The target is Stellate protein CG33237 from Drosophila melanogaster.

Target sequence: MSSSQNNNSSWIDWFLGIKGNQFLCRVPTDYVQDTFNQMGLEYFSEILDVILKPVIDSSSGLLYGDEKKWYGMIHARYIRSERGLIAMHRKYMRGDFGSCPNISCDRQNTLPVGLSAVWGKSTVKIHCPRCKSNFHPKSDTQLDGAMFGPSFPDIFFSLLPNLTSPLDDPRT

Starting binder: SLEELLELAKKFFEAWKKAFEAKDEEEKEEAIEKAEYYMAQIAIEINNLFLLNKKKITEKEFEELKKKIKEKYQ

Predicted structure:
């Protein structure tokens, strides 16, 4: 993600382009707009306009710290959905989240995990499915772990065969 | 089952409501952790019923299910 694309993107595209935010996947606009996906989130409708609209001044989305938190909460929901699991599976297979630092795990690709669902408790960690341990990522990411939550790797790996199975094959 | 999914959705939204209404930080954090637990159970149930059987469930049928969940929660 380099300089020229930031001037023509939505807040989401701008946010995902920040160095260190590469663990996040893009939550589709229609997912964010679906009121079912917003249920239980107070004041989300007020943030929605900011998140979905073009960034006129790209100097700082960080001036509005609430957008980051709300995007993180909806992101945690999204990655557990069918579409989000597929998106995260693609990123996982590319190695986007790094590999296990345990030398006996032979560079096993990892998955992001939050140690808590509570915002502000800890930064994102990487989970190795081989040794079942969590580690600090080697990248300079400082994402809140609540953007992923503690149950995400268990859900992802329990469904991994289905993500690579004939369900993605358009046989009729 | 569909009935299990509806009950989980109700518990999920009740936990989030408690989190936003909580005046005590410990009570708020406990409610958020409960909401995460139910969100995980919902994801597992949805994927067991719909991801594995998505050829049987159309997008229209899924939207109708979401509407039923919202009506039961309210």
């Amino acid at each position: 993600m380099s300089s020229s694309q930031n001037n023509n993107s939505s807040w989401i595209d701008w946010f995902l382009g920040i160095k260190g935010n590469q663990f996040l996947c893009r939550v589709p606009t229609d997912y964010v707009q679906d009121t079912f996906n917003q249920m239980g989130l107070e004041y989300f409708s007020e943030i929605l306009d900011v998140i979905l609209k073009p960034v006129i001044d790209s100097s700082s989305g960080l001036l509005y710290g609430d957008e980051k938190k709300w995007y993180g909460m909806i992101h945690a929901r999204y990655i557990r959905s069918e579409r989000g699991l597929i998106a995260m599976h693609r990123k996982y297979m590319r190695g986007d989240f790094g590999s296990c630092p345990n030398i006996s795990c032979d560079r096993q690709n990892t998955l992001p995990v939050g140690l808590s669902a509570v915002w502000g408790k800890s930064t994102v960690k990487i989970h190795c499915p081989r040794c079942k341990s969590n580690f600090h990522p080697k990248s300079d990411t400082q994402l809140d772990g609540a953007m992923f939550g503690p149950s995400f790797p268990d859900i992802f790996f329990s469904l991994l065969p289905n993500l690579t199975s004939p369900l993605d094959d358009p046989r009729t | 089952s569909l009935e299990e999914l509806l009950e989980l959705a109700k518990k999920f939204f009740e936990a989030w409501k408690k989190a936003f209404e909580a005046k005590d930080e410990e009570e708020k954090e406990e409610a958020i952790e409960k909401a995460e637990y139910y969100m995980a159970q919902i994801a597992i149930e949805i994927n067991n019923l719909f991801l594995l059987n998505k050829k049987k469930i159309t997008e229209k049928e899924f939207e109708e299910l979401k509407k039923k969940i919202k009506e039961k929660y309210q």

All structures and binding effects described here are computed predictions, not measurements.

The first trial applies F20L/E36L/A43I/L52G to the starting binder. Its Phe20 touches target Glu42, Glu36 forms a salt bridge with target Arg80, Ala43 meets target Arg80 and Ile155, and Leu52 touches target Asn162. Computed binding goes down. No reliable pose emerges, so contacts cannot explain the loss.

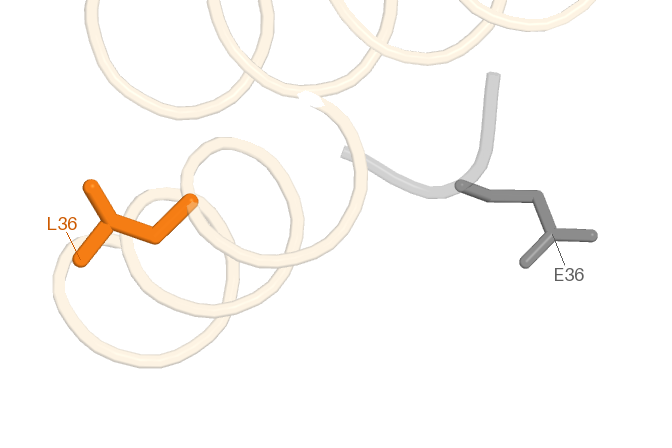
E36L, with the old binder overlaid on the new pose, the old side chain gray and the new orange; target residues, blue elsewhere, are too distant to draw. Throughout, dashed lines are the polar contacts of just the one model drawn; only those that persist from model to model count as bonds in the text.

The second trial, I32L/M39Q/N47I/K54V, replaces binder residues lying respectively against target Ala117 and Val118, Arg77 and Arg80, Leu159, and Leu167. The calculation strongly disfavors it. The binder cannot be placed with confidence, and no single change can be blamed.

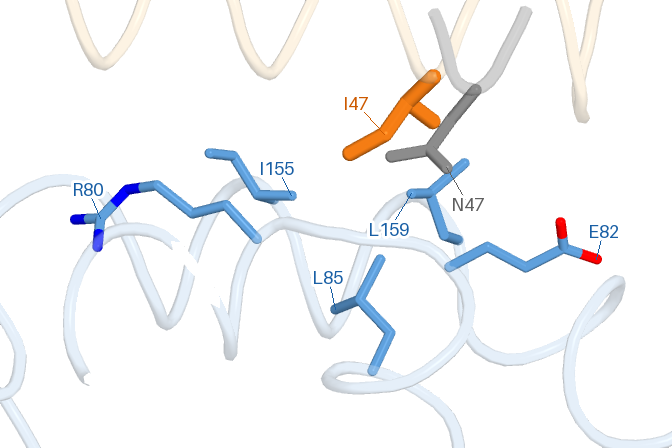
N47I with target Arg80, Glu82, Leu85, Ile155 and Leu159.

The third trial makes M39D in the binder's second helix, where methionine rests against target Arg77 and Arg80. This change is predicted to stabilize the complex greatly and gives the new running best. Binder Asp39 forms salt bridges with both arginines, and binder Glu33 gains a hydrogen bond to target Ser116. A carboxylate probably complements this positive patch as the neutral methionine cannot.

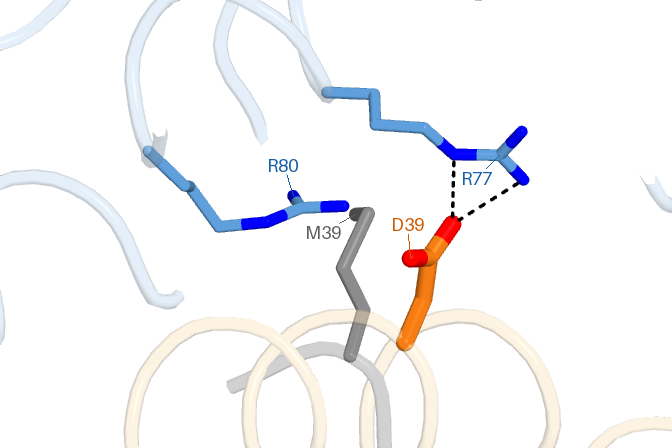
M39D with target Arg77 and Arg80.

The fourth trial, E36D, shortens the binder glutamate that pairs with target Arg80 and touches Ala117 and Pro150. Computed binding is essentially unchanged, and the change is not kept. Aspartate retains the salt bridge and the Ala117 contact but leaves Pro150, suggesting that the extra reach matters little.

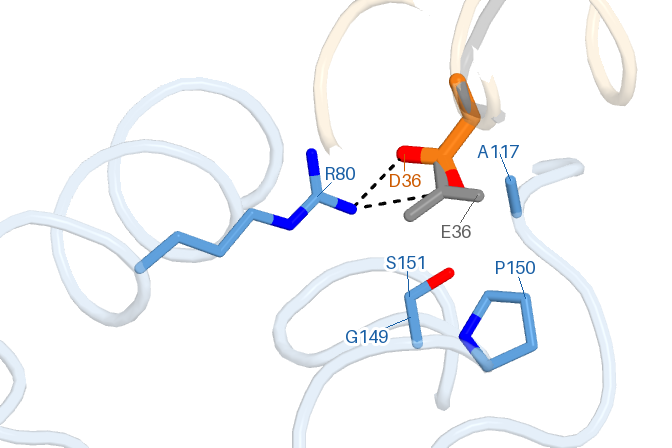
E36D with target Arg80, Ala117, Pro150 and Ser151.

In the fifth trial, F13Y/E36L/A43I, the outgoing Phe13 touches target Met39, while binder Glu36 and Ala43 both meet target Arg80. The variant is expected to be a much weaker binder. Its Tyr13 hydrogen bonds to target Glu42 and the Gly40 backbone, but its Leu36 cannot form the salt bridge, and the pose shifts, losing contacts at target Ser116 and Val118. Isoleucine may crowd Arg80, although that effect is not isolated.

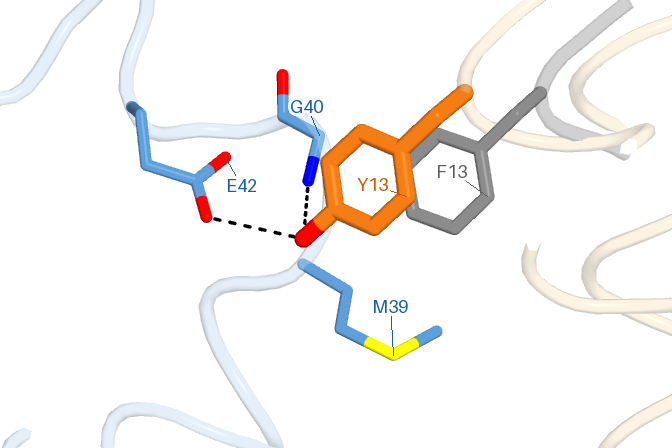
F13Y with target Met39, Gly40 and Glu42.

The sixth trial, F20D/D39R/A43Y, alters the binder's phenylalanine beside target Glu42, its aspartate bridging Arg77 and Arg80, and its alanine against Arg80. Computed binding falls sharply, with no dependable pose. Repulsion is a plausible cause, since the changes would put an arginine among arginines and an acid beside an acid.

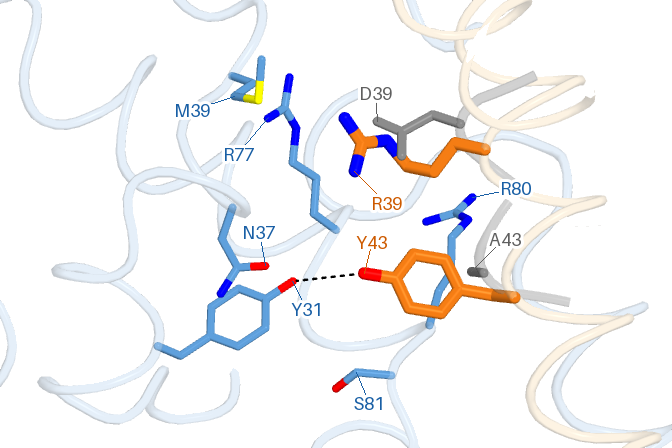
A43Y and D39R with target residues including Met39, Arg77, Arg80 and Ser81.

The seventh trial is F20D/N48E/L51N/K66L. Binder Phe20 and Leu51 touch target Glu42 and Glu82 respectively, binder Asn48 has no steady partner, and binder Lys66 pairs with target Asp34 while lying against Phe36. The set is predicted to destabilize the complex greatly. The new Asp20 sits near a like charge, Glu48 and Asn51 make no lasting contact, and Leu66 keeps only target Phe36. Repulsion and a lost salt bridge may both contribute.

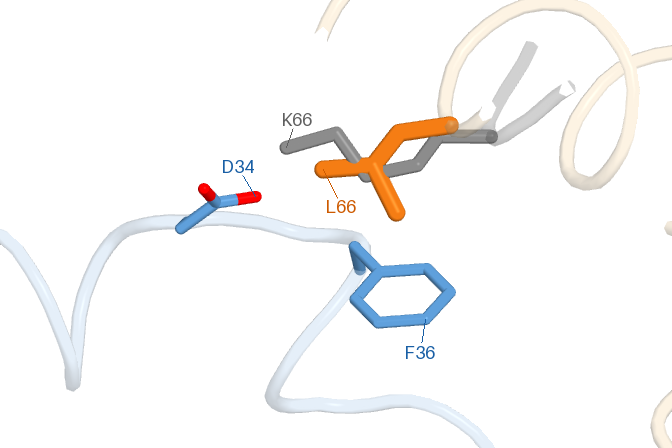
K66L with target Asp34 and Phe36.

The eighth trial, E36V, puts a small hydrophobic residue in place of the binder glutamate paired with target Arg80. The calculation shows no real preference, so the running best stands. Valine touches only target Ala117. This salt bridge therefore seems dispensable, perhaps because binder Asp39 already engages Arg80.

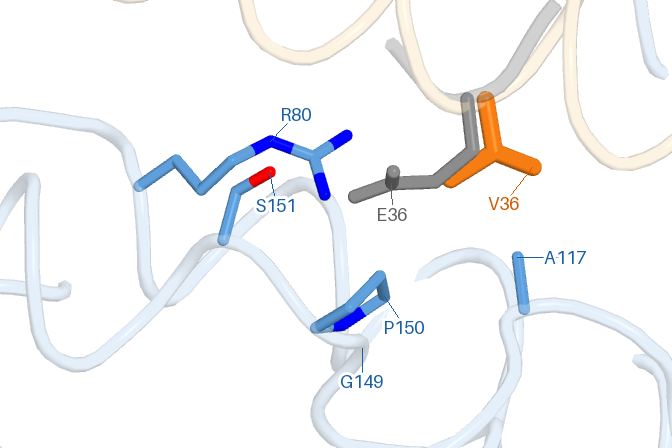
E36V with target Arg80, Ala117, Pro150 and Ser151.

The ninth trial combines F12R/E33D/E36L/I44K. The original binder residues contact, in order, target Met39 and Gly40, the loop from Ser116 to Val118, Arg80, and Ile155. The combination is heavily disfavored by the calculation, and its placement is uncertain. Exchanging hydrophobic contacts for positive charges near an arginine-bearing surface may be costly.

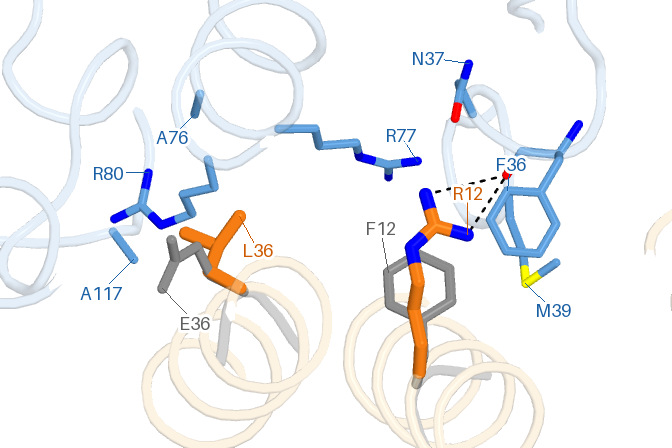
E36L and F12R, with the old binder overlaid on the new pose, and target residues including Phe36, Met39, Arg77 and Arg80.

The tenth trial makes E29D/E36D/K70M. Binder Glu29 and Glu36 pair with target Lys121 and Arg80 respectively, while Lys70, in the binder's third helix, hydrogen bonds to target Thr35 and touches Phe36. Computed binding goes up, and all three changes join M39D in the running best. Both shorter acids keep their salt bridges, and binder Met70 lies against target Phe36 and Met39. Methionine may suit that hydrophobic patch better than lysine, but its share of the gain is not isolated.

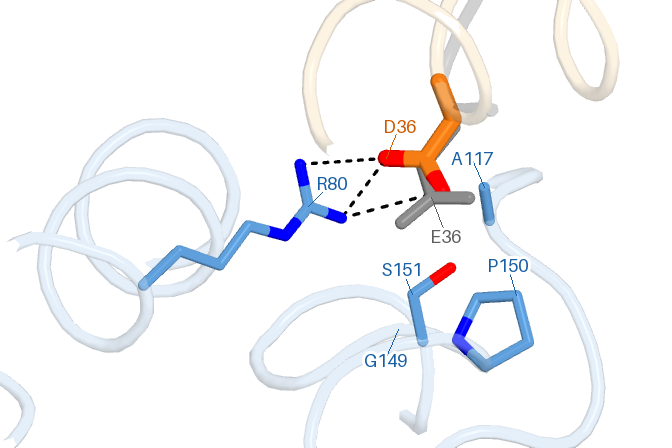
E36D with target Arg80, Ala117, Gly149, Pro150 and Ser151.

The eleventh trial, F12Y/D36V/L52N/K66V, replaces binder residues that respectively contact target Met39 and Gly40, Arg80 and Ala117, Leu159 and Asn162, and Asp34 and Phe36. A far weaker binder is expected, and no trustworthy pose is found. Since valine is tolerated at binder position 36 in the eighth trial, added polarity at 12 and 52 or removal of the lysine seems the likelier cause.

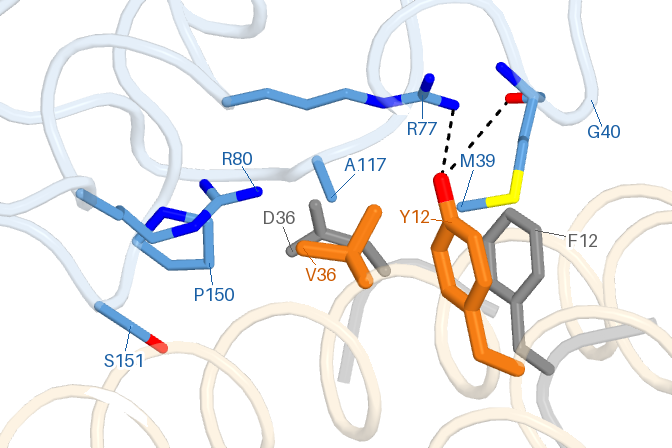
F12Y and D36V with target residues including Met39, Gly40, Arg80 and Ala117.

In the twelfth trial, A40G/N53G/F62Y, binder Ala40 rests on target Arg80, whereas binder Asn53 and Phe62 have no steady partners. Computed binding stays about level, and the changes are dropped. The new Gly40 only grazes target Arg80 and Ile155, binder Gly53 brushes target Leu167, and the tyrosine remains unengaged. These side chains appear to contribute little.

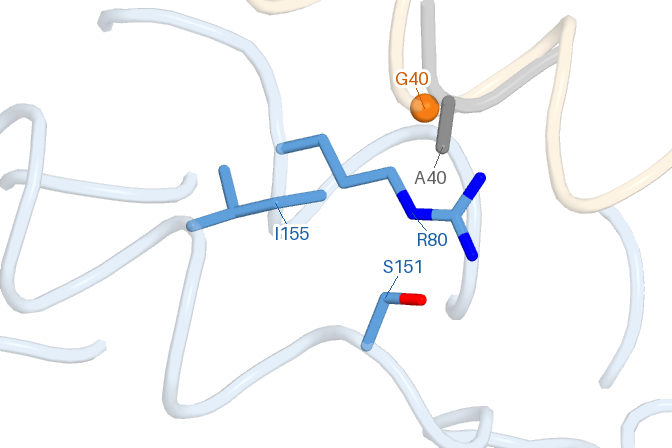
A40G with target Arg80, Ser151 and Ile155.

The thirteenth trial, F13T, removes a ring in the binder's first helix that touches target Met39. It is predicted neither to stabilize nor to destabilize the complex appreciably, and is not retained. Threonine makes no persistent contact, but binder Ile69 and Tyr73 now reach target Met39, possibly compensating.

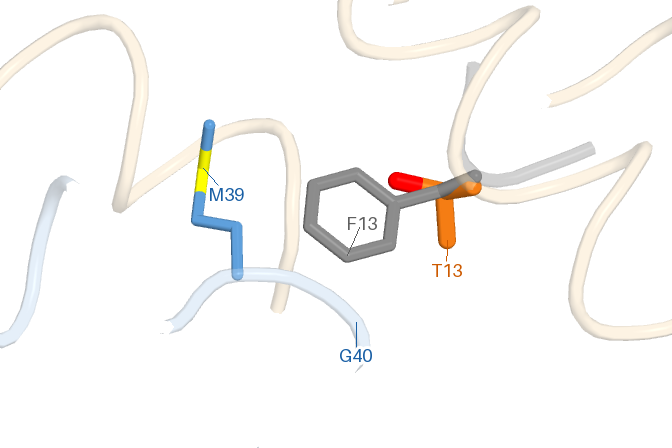
F13T with target Met39 and Gly40.

The fourteenth trial is F13H/F20K/F50I/K54P. Binder Phe13 and Phe20 touch target Met39 and Glu42 respectively, binder Phe50 skims target Glu82, and Lys54, in a binder loop, now has no steady partner. The calculation slightly favors the set, which becomes the running best. The new Lys20 forms a salt bridge with target Glu42, binder Ile50 settles against target Glu82, and binder His13 and Pro54 make no lasting contact. The charge pair and the closer packing could each account for the small gain.

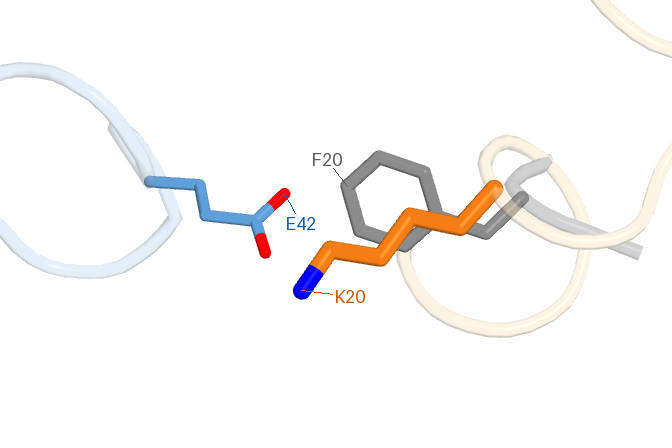
F20K with target Glu42.

The best design overall carries F13H/F20K/E29D/E36D/M39D/F50I/K54P/K70M. It has a confidently modelled interface and is expected to be a much stronger binder than the starting design.

Final binder: SLEELLELAKKFHEAWKKAKEAKDEEEKDEAIEKADYYDAQIAIEINNLILLNPKKITEKEFEELKKKIMEKYQ

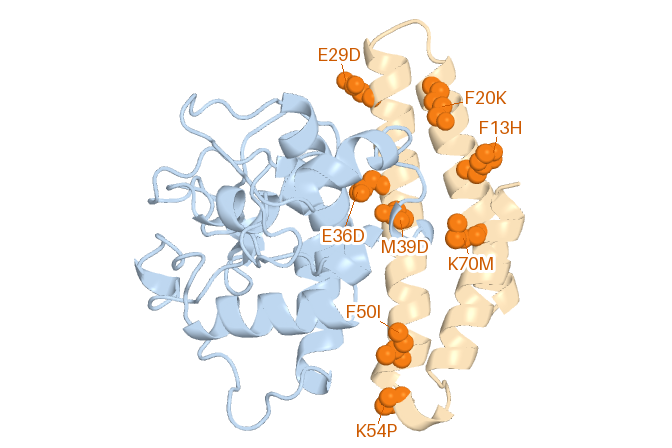
The final complex, with the target pale blue, the binder pale orange and side chains that differ from the start as orange spheres.

Above all, the predictions favor aspartate at binder position 39, facing target Arg77 and Arg80; it is the only change that gives a large computed gain alone. With less direct support, they favor complementary charges elsewhere: an acid at binder position 29 for target Lys121, and lysines at 20 and 66 for target Glu42 and Asp34. Binder Glu33 adds a hydrogen bond to target Ser116. Hydrophobic side chains complete the preferred interface, with binder Phe12 and Trp16 around target Gly40, positions 44 and 51 on target Ile155 and Leu159, and positions 46, 69 and 70 on target Phe36. Binder position 36 accepts glutamate, aspartate or valine, and position 13 needs no ring.

The predictions argue against a positive charge at binder position 39, an acid at 20, bulky residues at 43, leucine at 36, and replacing binder Phe12 or Lys66. Each of these cautions rests on changes made in combination, so their individual costs remain uncertain.